The target is a DUF3293 domain-containing protein from an unclassified Massilia. The binding site spans several strands, their neighbouring loops and a helical stretch, and the binder is a nanobody, numbered sequentially rather than by an antibody scheme.

Target: MDTAIPPETVAAYLAADFIVDADPSFVMHIGQRCDAIAALGASCCAFITACNPLGEPADAAINEQRQAAFAQTLTERGLTYRTGAGCDPKEEWPCEPSFLILDLPLAEAKTMGQTLKQNAIVWCGADLVPQLILLR

Starting nanobody: QVQLVESGGGLVQPRGSLRLSCAASGFTLDYSMVSWYRQAPGKEREMVSTIIVDTGYTNYSDSVKGRFTISRDNAKNTVYLHMNSLKPEDTAVYYCNAIRHGKNPWGQGTQVTVSS

The two are predicted to dock like this:
Amino acid sequence: MDTAIPPETVAAYLAADFIVDADPSFVMHIGQRCDAIAALGASCCAFITACNPLGEPADAAINEQRQAAFAQTLTERGLTYRTGAGCDPKEEWPCEPSFLILDLPLAEAKTMGQTLKQNAIVWCGADLVPQLILLR
Amino acid sequence: QVQLVESGGGLVQPRGSLRLSCAASGFTLDYSMVSWYRQAPGKEREMVSTIIVDTGYTNYSDSVKGRFTISRDNAKNTVYLHMNSLKPEDTAVYYCNAIRHGKNPWGQGTQVTVSS
């Protein structure tokens, strides 16, 4: 069974820094326990972007509009979120503005990412280990 | 050596303006998320504004939205916080923080005092 996501794109996601703007800011890595998440006081969290649907680079102004609309949706649903960014340690692709959404269960996180036409999301449960969740 | 240095703080009258600078050395701010924080006496440090340097994406806390502007000058490896319509409650030590792969430096802080 093949994923629609190119292998190099999955590899890029696995290697990325998932930066969260907090007090203090911290970085998540897939498969590595991140104790800083515990300080947020959430039972689970999801790292999701509205930028670059299907992994296709879009203009920065369009992505800014997408992120603003996404933030509005989160607010209307009563969800708490932090600003974040997915960044390439090799600096071969630009950082991707994102949100860390607190207390979003995995099933809802997957639906949200699918609605935003994303290839993947990052989700973290009580074990504080961020997981890459492929949506395609 | 990785370092951030804040500058531009000072004493200003209410409704005045001030520009803070956060200059990096030993690394480029490109591909960083740079945030301004502030801490008033007896209060916890709070986020003020954030920029994702390579894309120009910005975010602001509700308390400063519409009054403060964060910007970058990549040629000078510097991020700015333009503060307008200053209020006494903006009085604080302002810190910058940059987070980039393998690096998470903080500056020493710069004092902003808004007199009434």
């Amino acid at each position: 069974m093949d994923t629609a996501i190119p292998p190099e794109t999955v590899a890029a996601y696995l290697a990325a820094d998932f930066i969260v703007d907090a007090d203090p800011s911290f970085v998540m890595h897939i498969g590595q326990r991140c104790d800083a998440i515990a300080a947020l006081g959430a039972s689970c969290c999801a790292f999701i972007t509205a930028c670059n649907p299907l992994g296709e680079p879009a203009d920065a102004a369009i992505n800014e509009q997408r992120q603003a609309a996404f933030a509005q949706t989160l607010t209307e649903r009563g969800l708490t979120y932090r600003t974040g960014a997915g960044c390439d340690p090799k600096e071969e692709w630009p950082c991707e503005p994102s949100f860390l959404i607190l207390d979003l269960p995995l099933a809802e996180a997957k639906t949200m990412g699918q609605t935003l036409k994303q290839n993947a999301i990052v989700w973290c449960g009580a074990d504080l280990v961020p997981q890459l969740i492929l949506l395609r | 050596q990785v370092q951030l240095v804040e500058s531009g703080g000072g004493l200003v009258q209410p409704r005045g303006s001030l520009r803070l600078s956060c200059a990096a050395s030993g690394f480029t701010l490109d591909y960083s998320m740079v945030s301004w924080y502030r801490q008033a006496p007896g209060k916890e440090r709070e986020m003020v504004s954030t920029i994702i340097v390579d894309t120009g994406y910005t975010n602001y806390s509700d308390s400063v939205k519409g009054r403060f502007t964060i910007s970058r000058d990549n040629a000078k490896n510097t991020v700015y916080l333009h503060m307008n319509s200053l209020k006494p409650e903006d009085t604080a030590v302002y810190y910058c923080n940059a987070i980039r792969h393998g690096k998470n430096p903080w500056g020493q802080g710069t004092q902003v005092t808004v007199s009434s």

Nothing here is measured; all structures and outcomes are computed predictions. Each variant is built on the running best, initially the starting nanobody.

## T55N and Y57L

In CDR2, Thr55 grazes target Ala60, Pro94, Cys95 and Pro97, while Tyr57 rests against target Gln67 and Pro97. With both substitutions in place, predicted engagement is far worse than for the starting design. No reliable pose emerges. Losing the aromatic ring may matter, but neither substitution is tested alone.

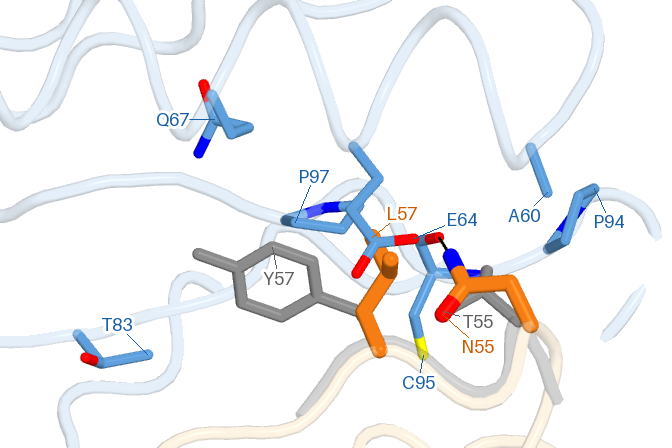
T55N and Y57L near target Gln67 and Pro97, with old side chains gray, new ones orange and target residues blue. Only one of the repeated predictions is pictured each time, with dashes for its possible hydrogen bonds; the description keeps to bonds found in a majority of the models.

## D30E and Y57F

Asp30 in CDR1 only brushes target Glu91, and Tyr57 lies against target Gln67 and Pro97. For predicted binding, this pair is very harmful. The nanobody cannot be placed confidently. The tyrosine hydroxyl could be important, though the longer acid at position 30 could also be responsible.

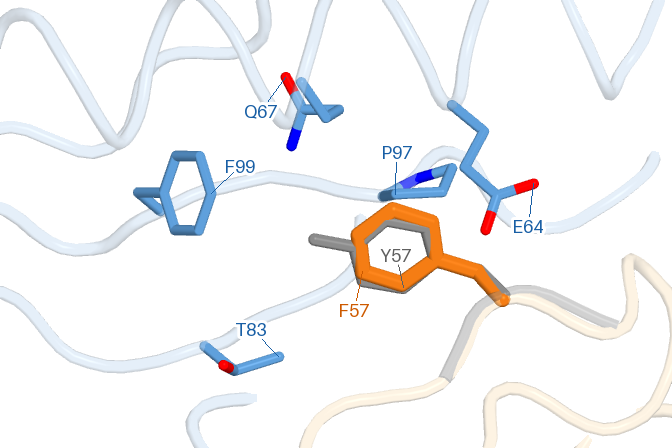
Y57F near target Glu64, Gln67 and Pro97.

## N97L

Asn97 in CDR3 makes marginal contact with target Ser25. Against the running best, N97L is predicted to bind more weakly. Leucine hardly reaches Ser25 either, and binder His101 gains a backbone hydrogen bond to target Asp17, so the contacts do not explain the decline.

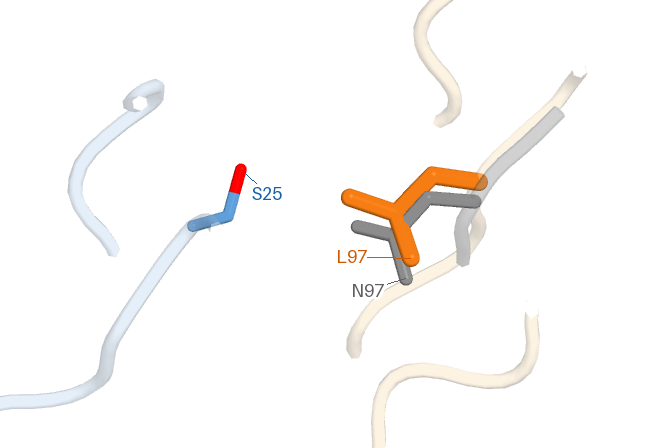
N97L beside target Ser25.

## S35G

Ser35 in CDR1 hydrogen-bonds to target Asp21. Once S35G is in the sequence, expected affinity is higher, and this becomes the running best.

Glycine makes no steady contact. Binder Arg45 now meets target Asp23, and binder Asn104 hydrogen-bonds to the target's Ser25 backbone. Meanwhile, binder Tyr37 loses target Ala22 and Asp23, and binder Thr50 loses its hydrogen bond to Asp21. Removing the side chain may let the nanobody settle differently against this loop.

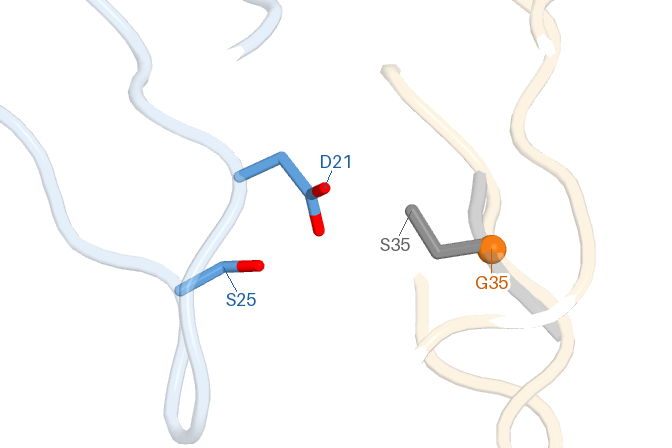
S35G with target Asp21 and Ser25.

## N104L

Asn104 in CDR3 supplies that new hydrogen bond to the target's Ser25 backbone. With N104L in place, modelled engagement is far worse than for the running best. Leucine finds no lasting partner, and binder Tyr37 also loses its bond to Ser25. An exposed backbone group probably suits an amide better than a hydrocarbon.

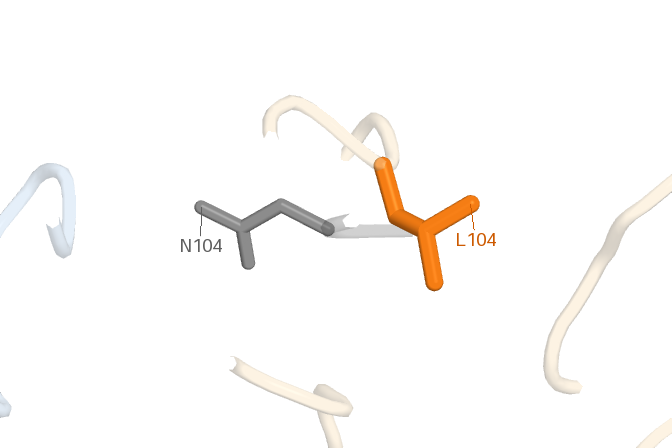
N104L, with the old binder laid onto the new pose and no target residue close enough to draw.

## M33D and T55G

Met33 in CDR1 sits against target Ile19 and Asp21, while binder Thr55 skims target Pro94, Cys95 and Pro97. Together, the substitutions badly damage predicted binding. There is no trustworthy pose to inspect. Repulsion from Asp21 is plausible, as is extra loop flexibility from glycine.

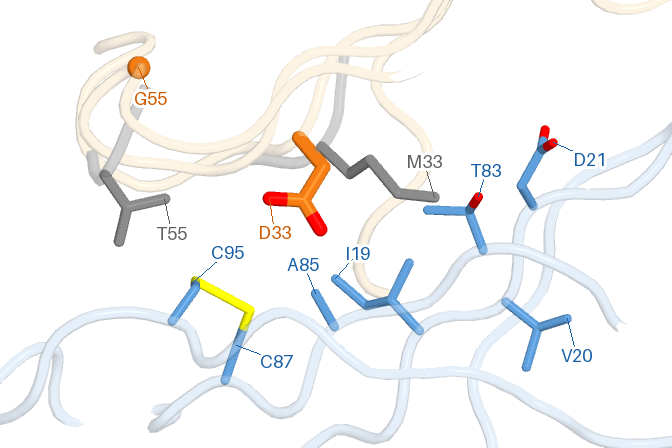
M33D and T55G laid onto the earlier pose, near target Ile19, Asp21 and Cys95.

## M33R and Y57P

Binder Met33 contacts target Ile19 and Asp21, and binder Tyr57 now covers target Glu64, Gln67 and Pro97. Compared with the running best, predicted binding is far weaker. No dependable pose results. Arginine may fit poorly beside Ile19, and proline may distort CDR2, but their effects cannot be separated.

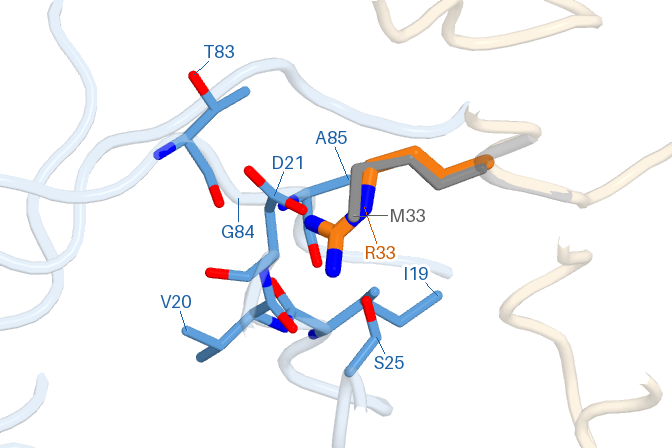
M33R laid onto the earlier pose, near target Ile19 and Asp21.

## Y57H

Here binder Tyr57, lying across target Glu64, Gln67 and Pro97, changes alone. Once histidine replaces it, computed affinity is much lower. His57 contacts target Thr83 instead, and distant contacts disappear, including binder Trp106 against target Pro24. The smaller, more polar ring seems unable to span the helix and Pro97.

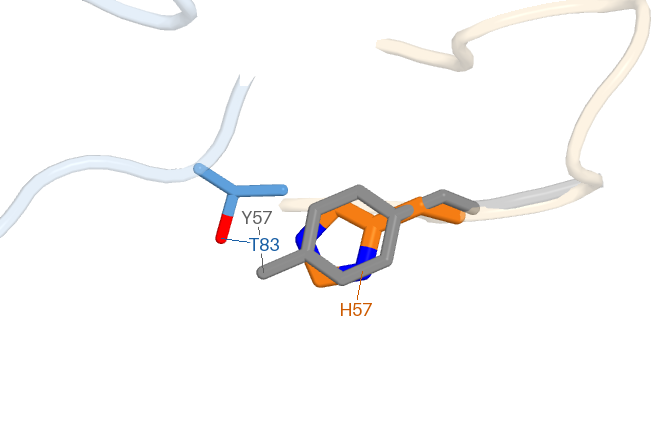
Y57H near target Thr83, with the old binder laid onto the new pose.

## M33L

Binder Met33 leans on target Ile19 and Asp21. With M33L in place, the target is predicted to be engaged far less well. Leucine keeps both partners, but binder Tyr37, Arg45 and Ile99 lose contacts with target Ser25, Asp23 and Phe26, respectively. A branched side chain may shift an interface that flexible methionine accommodates.

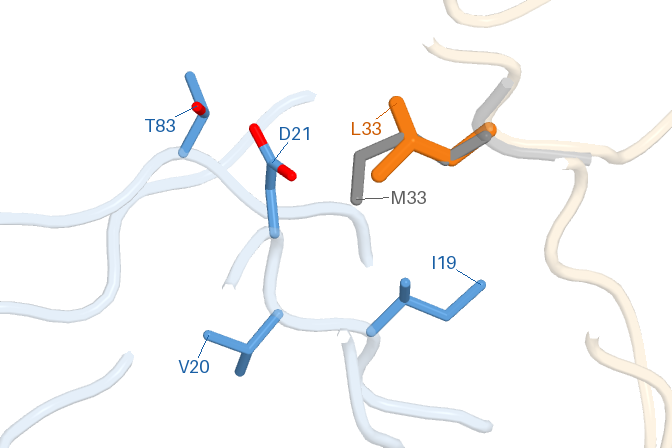
M33L beside target Ile19 and Asp21.

## D54M

Asp54 in CDR2 touches target Cys95 and hydrogen-bonds to its backbone. For modelled binding, D54M is very harmful. Methionine lies against target Pro94 and Cys95 without that bond. Among other rearrangements, binder Arg45 loses its salt bridge to target Asp23. Added nonpolar contact apparently cannot replace the polar anchor.

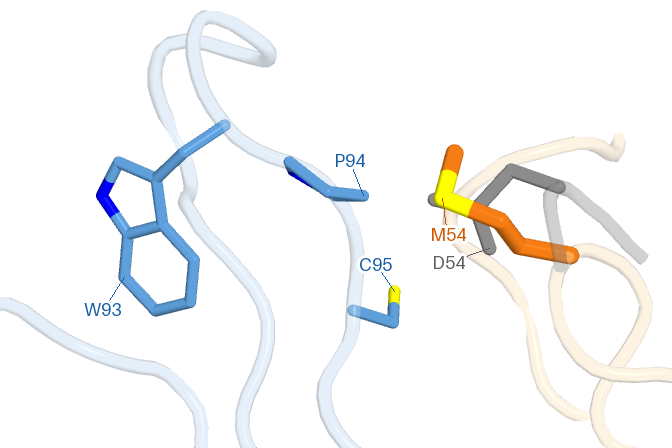
D54M with target Trp93, Pro94 and Cys95.

## T55V

Binder Thr55 makes only glancing contact with target Pro94, Cys95 and Pro97. Against the running best, T55V is predicted to bind more strongly, and it is carried forward. Valine settles onto Pro97, although binder Tyr31 loses its hydrogen bond to the target's Glu91 backbone. Swapping a hydroxyl for a methyl likely suits the nonpolar proline ring while adding little bulk.

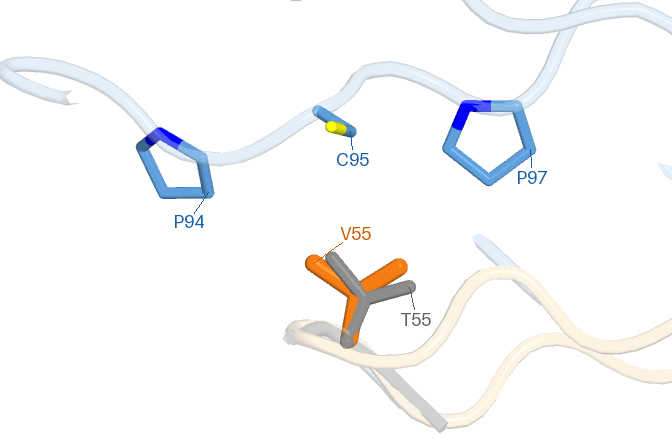
T55V with target Pro94, Cys95 and Pro97.

## V55F and N104H

Binder Val55 rests on target Pro97, and binder Asn104 bonds to the target's Ser25 backbone. Once both are replaced, expected affinity is far lower. No convincing pose remains. Phenylalanine may be too large, or histidine may miss the hydrogen bond.

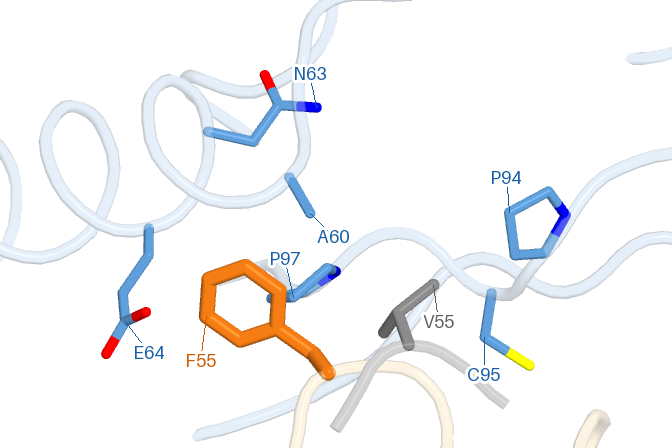
V55F near target Ala60, Glu64 and Pro97.

## Y57H and I99L

Binder Tyr57 covers target Glu64, Gln67 and Pro97, while Ile99 in CDR3 nestles among target Ile19, Ser25, Phe26 and Val27. With this pair in place, predicted engagement is far worse. His57 again contacts target Thr83, and Leu99 loses Ile19 but keeps its other partners. Y57H is already very damaging alone, so the cost of I99L is uncertain.

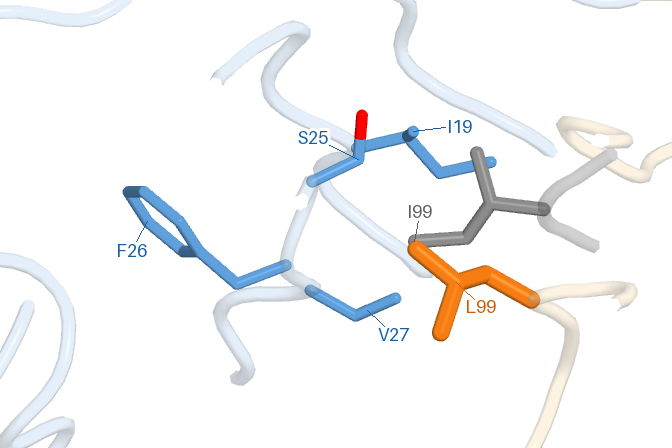
I99L among target Ile19, Ser25, Phe26 and Val27.

## I52L

Ile52 in CDR2 fits against target Ala85, Cys95 and Pro97. For predicted binding, I52L is harmful. Leucine keeps those partners, but binder Val55 no longer sits snugly on Pro97. Moving the branch point probably disturbs how these neighbours share the patch.

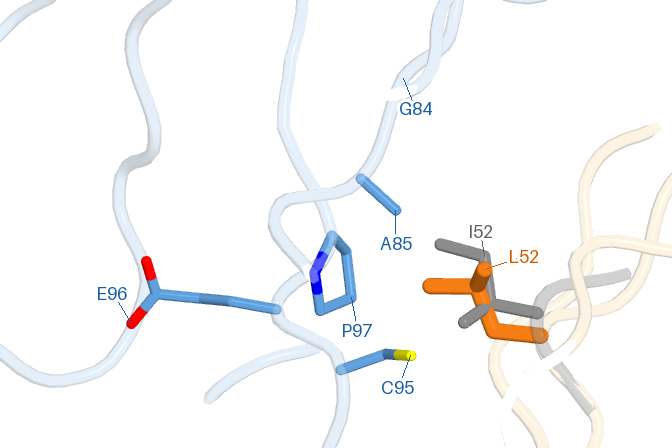
I52L with target Ala85, Cys95 and Pro97.

## T50N and K103L

Thr50 in CDR2 just reaches target Asp21 and Thr83, and Lys103 in CDR3 has no persistent target contact. Relative to the running best, predicted binding is stronger, and both substitutions are kept.

Asn50 hydrogen-bonds to Thr83, while binder Asn59 trades its own bond to that residue for packing. Binder Met47 gains contact with Asp21, and Leu103 has no steady partner. The amide's longer reach is a plausible explanation, but neither substitution can be credited individually.

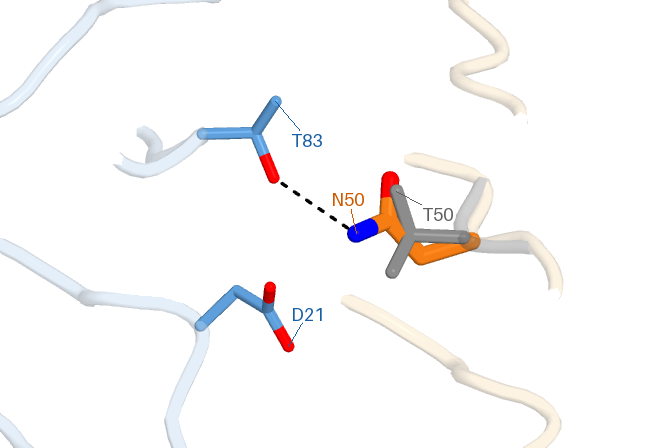
T50N with target Asp21 and Thr83.

## R100Y

Arg100 in CDR3 forms a salt bridge with target Glu91. Once R100Y is in the sequence, computed affinity is much lower. Tyrosine hydrogen-bonds to Glu91, as does binder His101, but packing against target Asp17, Asp21 and Gly84 is reduced. Hydrogen bonds appear to be a poor substitute for the charge pair.

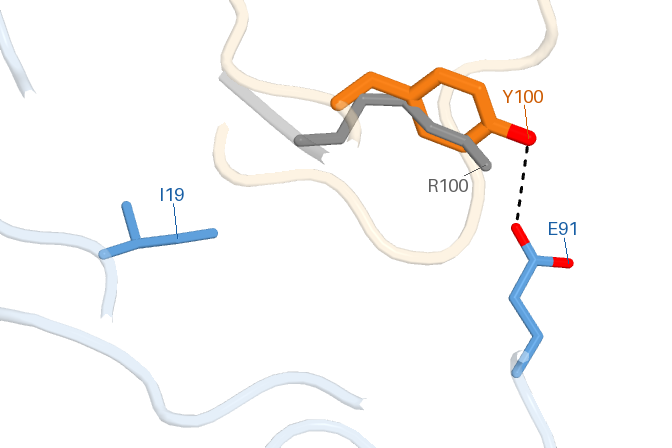
R100Y near target Ile19 and Glu91.

## The resulting design and the target's preferences

The overall best carries S35G, T50N, T55V and K103L. It is predicted to bind far better than the starting nanobody, with a confidently modelled interface.

Final nanobody: QVQLVESGGGLVQPRGSLRLSCAASGFTLDYSMVGWYRQAPGKEREMVSNIIVDVGYTNYSDSVKGRFTISRDNAKNTVYLHMNSLKPEDTAVYYCNAIRHGLNPWGQGTQVTVSS

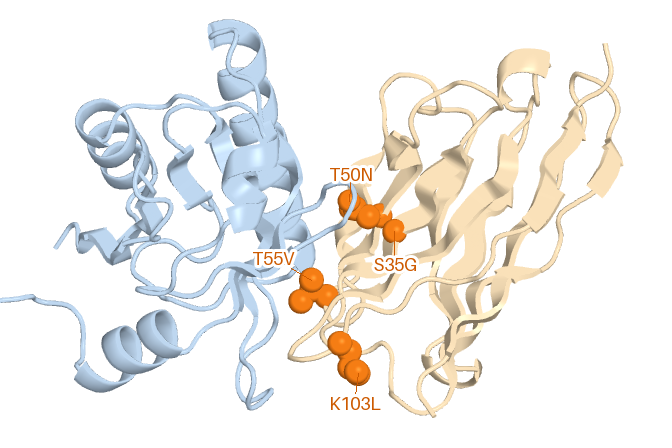
The final complex, with the target pale blue, the binder pale orange and side chains that differ from the start as orange spheres.

The predictions favor closely fitted packing in two areas. Around target Pro97, the binder does best with beta-branched Ile52, compact nonpolar Val55 and a full tyrosine at 57. Around target Ile19, it uses flexible Met33 and aliphatic Ile99, though the latter is never tested alone.

The favored polar anchors are binder Asp54 to the target's Cys95 backbone, Asn104 to its Ser25 backbone and positively charged Arg100 to its Glu91. Framework Tyr37 and Arg45 meet the target's acidic Asp21 and Asp23. Glycine is preferred to serine at binder position 35, and Asn50 with Leu103 is favored as a pair.

The predictions argue against replacing binder Tyr57, trading polar anchors for hydrophobic side chains or removing the charge at position 100. They also disfavor leucine at positions 33, 52 and 97, even though it keeps the original residue's target partners.